A nanobody against a phosphopantetheine-binding protein

The starting design was a nanobody that sat with all three of its binding loops, the CDRs, against a largely helical face of a phosphopantetheine-binding protein from Gammaproteobacteria. Nothing here was measured: every structure and binding effect was predicted by computer.

The target sequence: LTSVVDRSESDQPQNPAEEILFEILNRLFTNMPIKLDSDFFDDLGGHSLLAAVLISNLRVHTEYSHLTIQNLYQARRVGAIAALM

The starting nanobody: EVQLVESGGGVVQPGGSLRLSCAASGSIFGVLLFAWYRQAPGKQRELVALILRDGETLSADSVKGRFTISRVNAKDTVYLQMNSLRPEDTALYYCYMVRWRGGDLEEYWGQGTLVTVSS

Here is the predicted structure of the unmutated complex.
């Protein structure tokens, strides 16, 4: 139980980049718990189109315009994606 | 409110080339990407290539190096240049657009243009 609660608390966005990422992901993947260790592809069901939608949305924010689709494929996990932001 | 109209399909021999065009009418404010999909008889619709509003592209492995998606700046027209065509490229090709509007994703599909590669 503590491990589940720890994951819930540790999975809350803790900086502006994570807040933006979670906001977009929650709109793309409704009815799904989003966690920092979630795999965008295997856990959330992402694919090439959704990866492109995510990156295009993130690039609306100029501070994240460096992030590419390839970065997403290599990082895979939500926390790893956020670390590249 | 957005209409996508494809053109450029036809019959071509293996090794040939075709260029598909997709014209978007109406407002494309909030566009995130354009894409080309294709569907061969009895198969699932599959992504061929996409282009983000800022120009980054992605192509399916099956067409990489042979097909190029492009968009002219400030135009509502997207192209798919198809080179070195093979019989397995035979399909109905669809133009596709996604935009973000009021916190929602809106998807738009064209009616499709048929490409037949036949020896």
């Amino acid at each position: 139980l503590t491990s589940v609660v720890d994951r819930s608390e540790s999975d809350q966005p803790q900086n502006p980049a994570e807040e933006i990422l979670f906001e977009i992901l929650n709109r793309l993947f409704t009815n799904m718990p989003i966690k920092l260790d979630s795999d965008f592809f295997d856990d959330l069901g992402g694919h090439s189109l959704l990866a492109a939608v995510l990156i295009s949305n993130l690039r609306v924010h100029t501070e994240y315009s460096h992030l590419t689709i390839q970065n997403l494929y290599q990082a895979r996990r939500v926390g790893a994606i956020a670390a590249l932001m | 409110e957005v209409q996508l109209v494809e053109s450029g399909g036809g019959v071509v021999q293996p090794g040939g080339s075709l260029r598909l065009s997709c014209a978007a009418s109406g407002s494309i404010f909030g566009v995130l990407l354009f894409a080309w999909y294709r569907q061969a008889p009895g198969k699932q619709r599959e992504l061929v290539a996409l282009i983000l509003r800022d120009g980054e592209t992605l192509s399916a492995d099956s067409v990489k190096g042979r097909f190029t998606i492009s968009r002219v700046n400030a135009k509502d027209t997207v192209y798919l240049q198809m080179n070195s065509l093979r019989p397995e490229d035979t399909a109905l090709y669809y133009c596709y657009m996604v935009r973000w509007r009021g916190g929602d994703l809106e998807e738009y599909w064209g009616q499709g243009t048929l490409v037949t590669v036949s020896s």

I'll number each chain sequentially, without an antibody scheme, and residues belong to the nanobody unless I call them the target's.

In CDR1, Leu32 lay against the target's Ser56 and Asn57, with a backbone hydrogen bond to that serine, while Leu33 covered the target's Leu49, Ala52 and Val53. In CDR2, Leu50, Leu52 and Leu58 gathered around the target's Ala52 and Ile69, and Asp54 and Glu56 both formed salt bridges with its Arg59. From CDR3, Tyr96 met the target's Leu49, Trp100 its Arg27 and Asn57, and Leu105 its Leu28 and Val53. Each design was built on the best one so far, the current lead.

The first design changed tryptophan 100 to threonine, and its predicted binding outperformed the start. The large indole had rested on the target's Arg27 and Asn57, whereas threonine made no lasting contact. Lost contacts alone don't explain a gain, though the ring may have fitted awkwardly beside those polar residues. This design became the current lead.

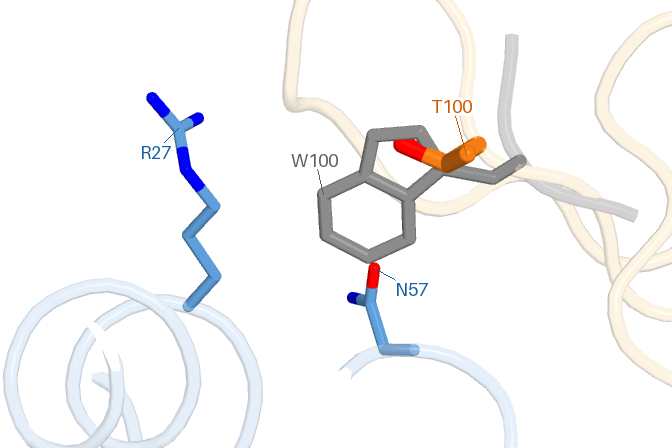
Tryptophan 100 to threonine beside the target's Arg27 and Asn57, with the old side chain gray, the new one orange and target residues blue. Throughout, dashed lines are the polar contacts of just the one model drawn; the text follows the consensus of the predictions, so the two can differ.

What leucine 50 to phenylalanine and leucine 105 to valine produced together was far weaker predicted binding. Leu50 had touched the target's Leu49 and Ala52, and Leu105 its Leu28 and Val53, but now the nanobody could not be placed reliably. The ring may have crowded one patch, or valine fallen short of the other. Neither mutation was kept.

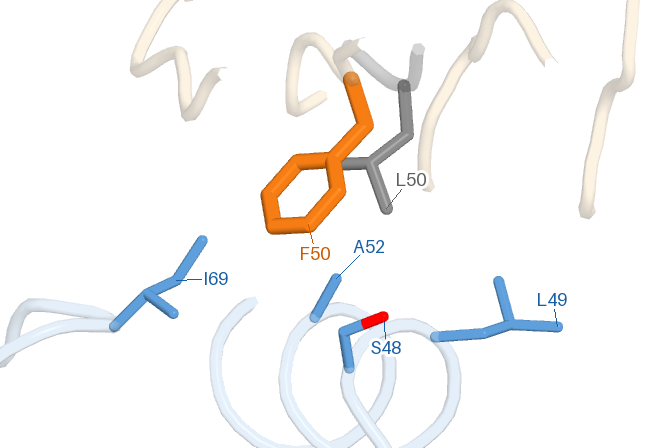
Leucine 50 to phenylalanine, with the target's Ser48, Leu49, Ala52 and Ile69.

Next came the nanobody carrying threonine 100 to leucine, which was predicted to outperform the current lead. Where threonine had made no steady contact, leucine just grazed the target's Arg27 and Asn57, and Asp104 lost a salt bridge to that arginine. Such light contact hardly accounts for the improvement. Leu100 was carried forward.

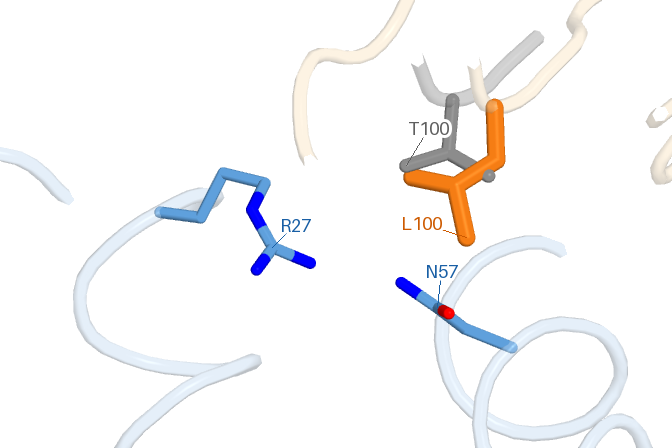
Threonine 100 to leucine, near the target's Arg27 and Asn57.

In this new lead, leucine 100 to histidine sharply reduced predicted binding. The glancing contact with the target's Arg27 and Asn57 gave way to a complex with no dependable arrangement. Taken with the tryptophan result, this suggested that aromatic rings suited the spot less well than a flexible aliphatic chain. Leucine stayed.

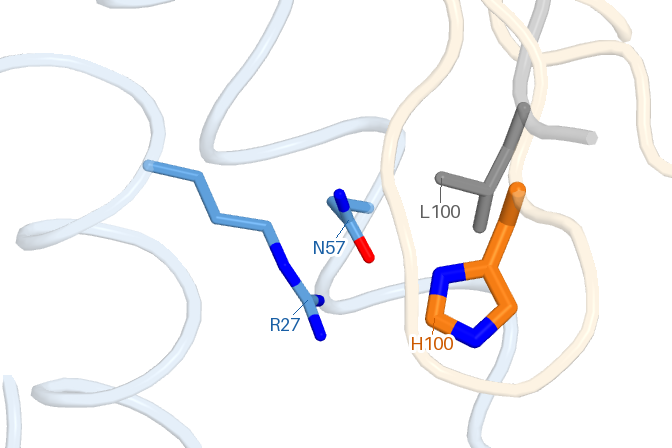
Leucine 100 to histidine, near the target's Arg27 and Asn57.

The design pairing aspartate 54 to tyrosine with tyrosine 96 to leucine underperformed the current lead in computed binding. Tyr54 still lay against the target's Arg59, but traded the salt bridge for a hydrogen bond to its backbone, and Glu56 lost its bridge too. Leu96 kept the contact with the target's Leu49, while Leu32 and Leu58 slipped off its Asn57 and Ser48. Lost charge pairing was a plausible cause, although the two mutations weren't separated. Both were dropped.

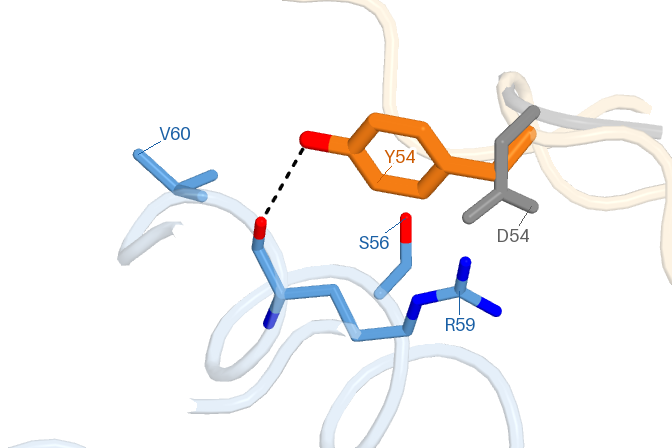
Aspartate 54 to tyrosine, with the target's Ser56, Arg59 and Val60.

What leucine 58 to isoleucine produced was much weaker modelled binding. Leucine had reached the target's Ser48 and Ile69, and isoleucine reached only the latter. Asp104 regained its bridge to the target's Arg27, but that didn't rescue the design. Branching closer to the backbone probably gave a poorer fit, though the contact change was small for so large a drop. The current lead stood.

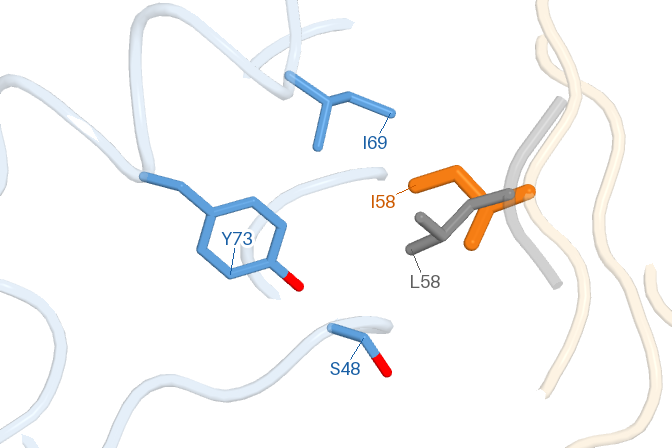
Leucine 58 to isoleucine, with the target's Ser48, Ile69 and Tyr73.

Then came a design carrying valine 31 to leucine and leucine 105 to phenylalanine, which beat the current lead in predicted binding. Position 31 had no persistent contact before or after. Leu105 had by then been touching only the target's Val53, whereas phenylalanine spanned its Arg27, Leu28 and Val53. A flat ring can cover hydrophobic side chains while lying along an arginine, which would suit this patch, but a contribution from Leu31 couldn't be excluded. Both mutations went forward.

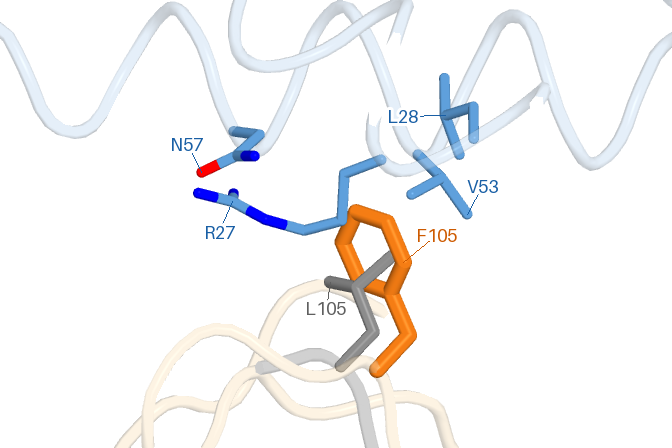
Leucine 105 to phenylalanine, with the target's Arg27, Leu28, Val53 and Asn57.

In that background, tyrosine 96 to tryptophan with valine 98 to phenylalanine greatly reduced computed binding. The original residues had rested on the target's Leu49 and Val53, and with both enlarged, no convincing complex emerged. There was perhaps too little room against that helix, and the pair was discarded.

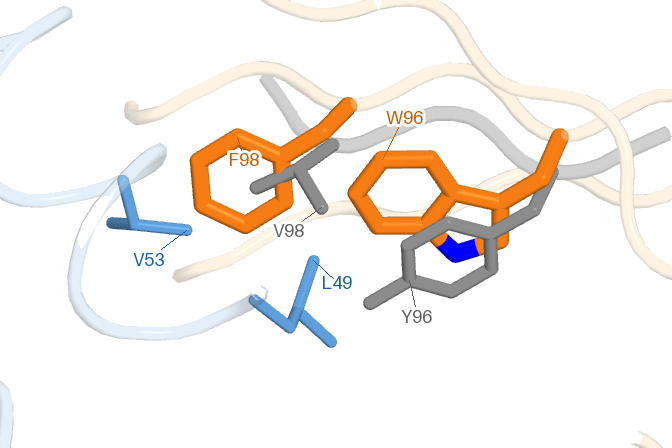
Tyrosine 96 to tryptophan and valine 98 to phenylalanine, with the target's Leu49 and Val53.

The aspartate 54 to glutamate design fell short of the current lead in predicted binding. Either acid touched the target's Arg59 and formed a salt bridge with it, so the contacts didn't explain the difference. The longer, more flexible chain may have been costlier to hold in place. Aspartate remained.

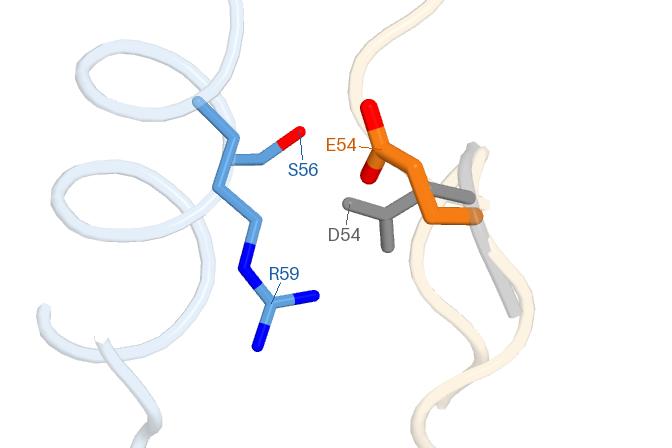
Aspartate 54 to glutamate, beside the target's Ser56 and Arg59.

What came of leucine 100 to valine with phenylalanine 105 to tyrosine was far weaker predicted binding. Position 100 went from skimming the target's Arg27 and Asn57 to resting on its Ser56. Tyr105 kept the target's Leu28 and Val53 but lost its Arg27, and Leu52 and Val98 came away from its Ser56 and Val53. Either mutation might have shifted the interface, and neither was retained.

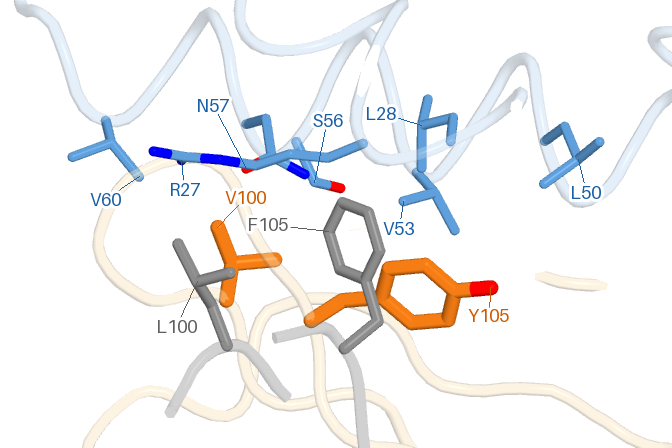
Leucine 100 to valine and phenylalanine 105 to tyrosine, with target residues including Arg27, Leu28, Val53 and Ser56.

Another design carried leucine 58 to valine and leucine 100 to asparagine, and it trailed the current lead badly in modelled binding. Asn100 turned a faint contact into a hydrogen bond with the target's Asn57. However, Val58 scarcely reached the target's Ile69, where leucine had rested, and Glu56 stopped packing there too. As with isoleucine, this hinted that position 58 needed leucine's reach, though Asn100 may have shared the blame. Both leucines stayed.

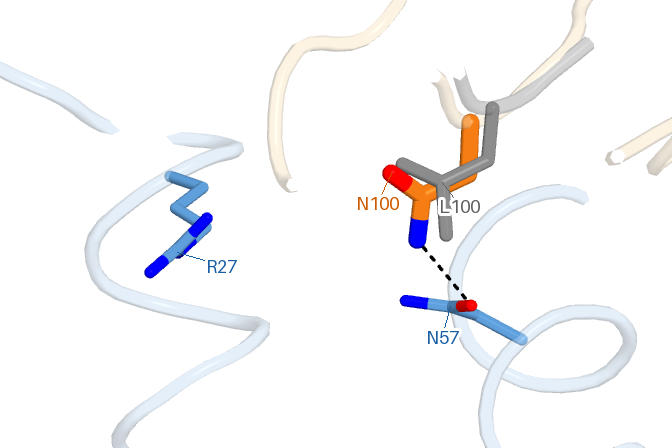
Leucine 100 to asparagine, near the target's Arg27 and Asn57.

In the same lead, leucine 33 to valine with phenylalanine 105 to tryptophan cut predicted binding steeply. Tryptophan kept phenylalanine's partners, but Val33 held only the target's Ala52, giving up its Leu49 and Val53. Leu32 lost its backbone hydrogen bond, and Leu52 and Val98 lost the target's Ser56 and Val53. New contacts from Leu58 to the target's Tyr73 and from Leu100 to its Asn57 didn't compensate. Shortening a central leucine could explain this, as could the bulkier ring, and both were set aside.

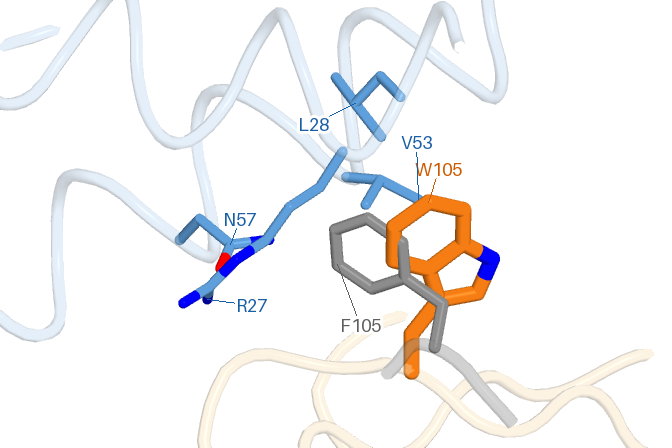
Phenylalanine 105 to tryptophan, with the target's Arg27, Leu28, Val53 and Asn57.

The leucine 50 to arginine design underperformed the current lead by a wide margin in computed binding. Leucine had sat on the target's Ala52, while arginine left no trustworthy binding arrangement. A long, charged side chain was probably hard to bury on that nonpolar surface, and Leu50 was kept.

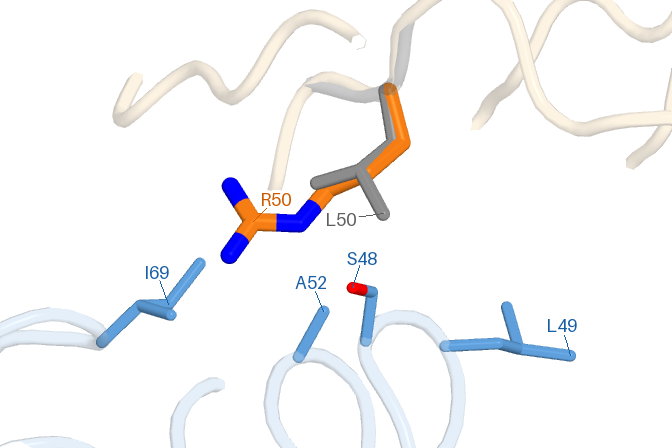
Leucine 50 to arginine, overlaid on the earlier design's pose, with the target's Ser48, Leu49, Ala52 and Ile69.

What leucine 52 to phenylalanine gave was much weaker predicted binding. Leucine had nestled among the target's Ala52, Ser56 and Ile69, and with the ring there, the nanobody's placement became uncertain. Both side chains are hydrophobic, so size or shape was the likelier problem. The current lead was unchanged.

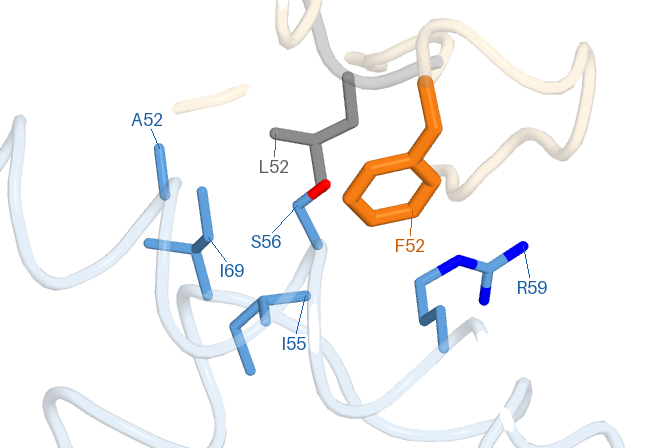
Leucine 52 to phenylalanine, with target residues including Ala52, Ser56 and Ile69.

The nanobody carrying arginine 53 to serine and glutamate 56 to serine was predicted to bind far less well than the current lead. Arg53 had only brushed the target's Ser56, but Glu56 had bridged to its Arg59 and hydrogen-bonded to the backbone of its Ile69, lying against both. The serines yielded no reliable complex. Glutamate had more contacts to lose, although Arg53 might have supported the loop. Neither mutation survived.

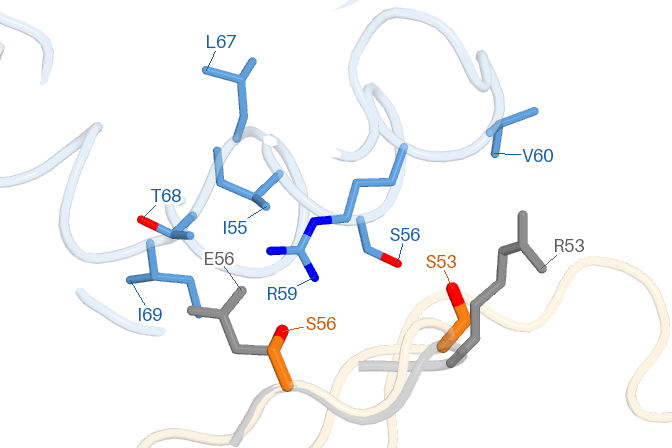
Arginine 53 to serine and glutamate 56 to serine, overlaid on the earlier design's pose, with target residues including Ser56, Arg59 and Ile69.

In this nanobody, leucine 32 to glutamine with leucine 50 to tyrosine strongly reduced modelled binding. Leu32 had lain on the target's Ser56 and Asn57, and Leu50 on its Ala52, but the new design couldn't be positioned with confidence. That fitted the other enlargements at position 50, while leaving glutamine's own effect unknown. Both were rejected.

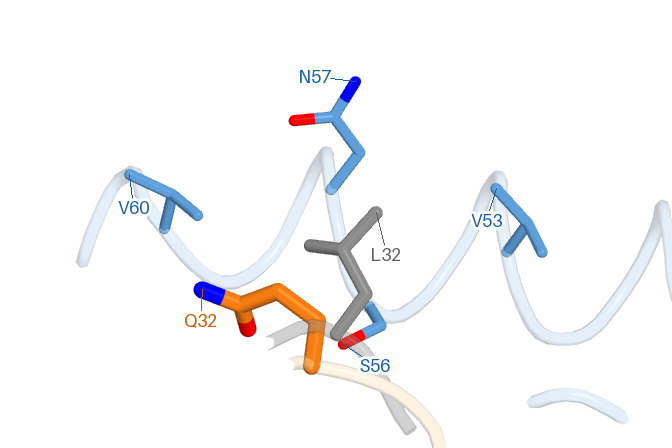
Leucine 32 to glutamine, overlaid on the earlier design's pose, with the target's Val53, Ser56, Asn57 and Val60.

The glycine 103 to tyrosine design fell far below the current lead in predicted binding. Glycine's backbone had hydrogen-bonded to the target's Arg27, and with tyrosine no clear binding mode appeared. Glycine permits turns that other residues resist, so tyrosine may have distorted the loop or simply lacked room. Glycine stayed.

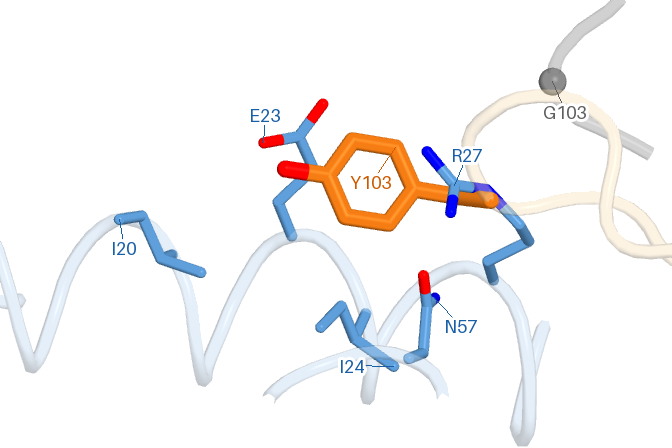
Glycine 103 to tyrosine, overlaid on the earlier design's pose, with target residues including Glu23, Ile24 and Arg27.

The best design overall therefore carried valine 31 to leucine, tryptophan 100 to leucine and leucine 105 to phenylalanine. It was predicted to bind far better than the start, with moderate confidence in the modelled interface.

Its sequence: EVQLVESGGGVVQPGGSLRLSCAASGSIFGLLLFAWYRQAPGKQRELVALILRDGETLSADSVKGRFTISRVNAKDTVYLQMNSLRPEDTALYYCYMVRLRGGDFEEYWGQGTLVTVSS

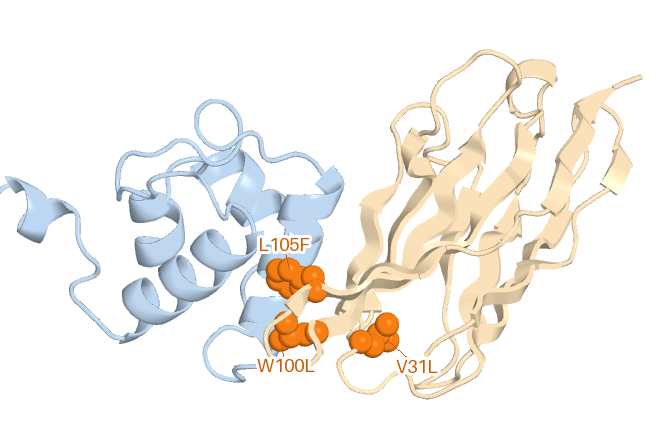
The whole final complex, with the target pale blue, the nanobody pale orange and the side chains that differ from the start as orange spheres.

So what did this target want? The predictions favored a closely fitted hydrophobic center, with leucines at 33, 50, 52 and 58, plus Tyr96 and Val98, covering the target's Leu49, Ala52, Val53 and Ile69. Around it, they favored Asp54 and Glu56 paired with the target's Arg59, and backbone hydrogen bonds from Leu32 to its Ser56 and from Gly103 to its Arg27. Phenylalanine at 105, which arrived together with Leu31, covered the target's Arg27, Leu28 and Val53, while position 100 did best with a lightly touching leucine.

The predictions went against rings at 100, extra bulk at 50, 52 or 103, isoleucine or valine at 58, and replacement of either acid, even aspartate by glutamate. Designs that shortened Leu33 or enlarged Tyr96 and Val98 also fared poorly, though several of these warnings rested on paired mutations. On this surface, the predictions favored preserving the center and adjusting its edge.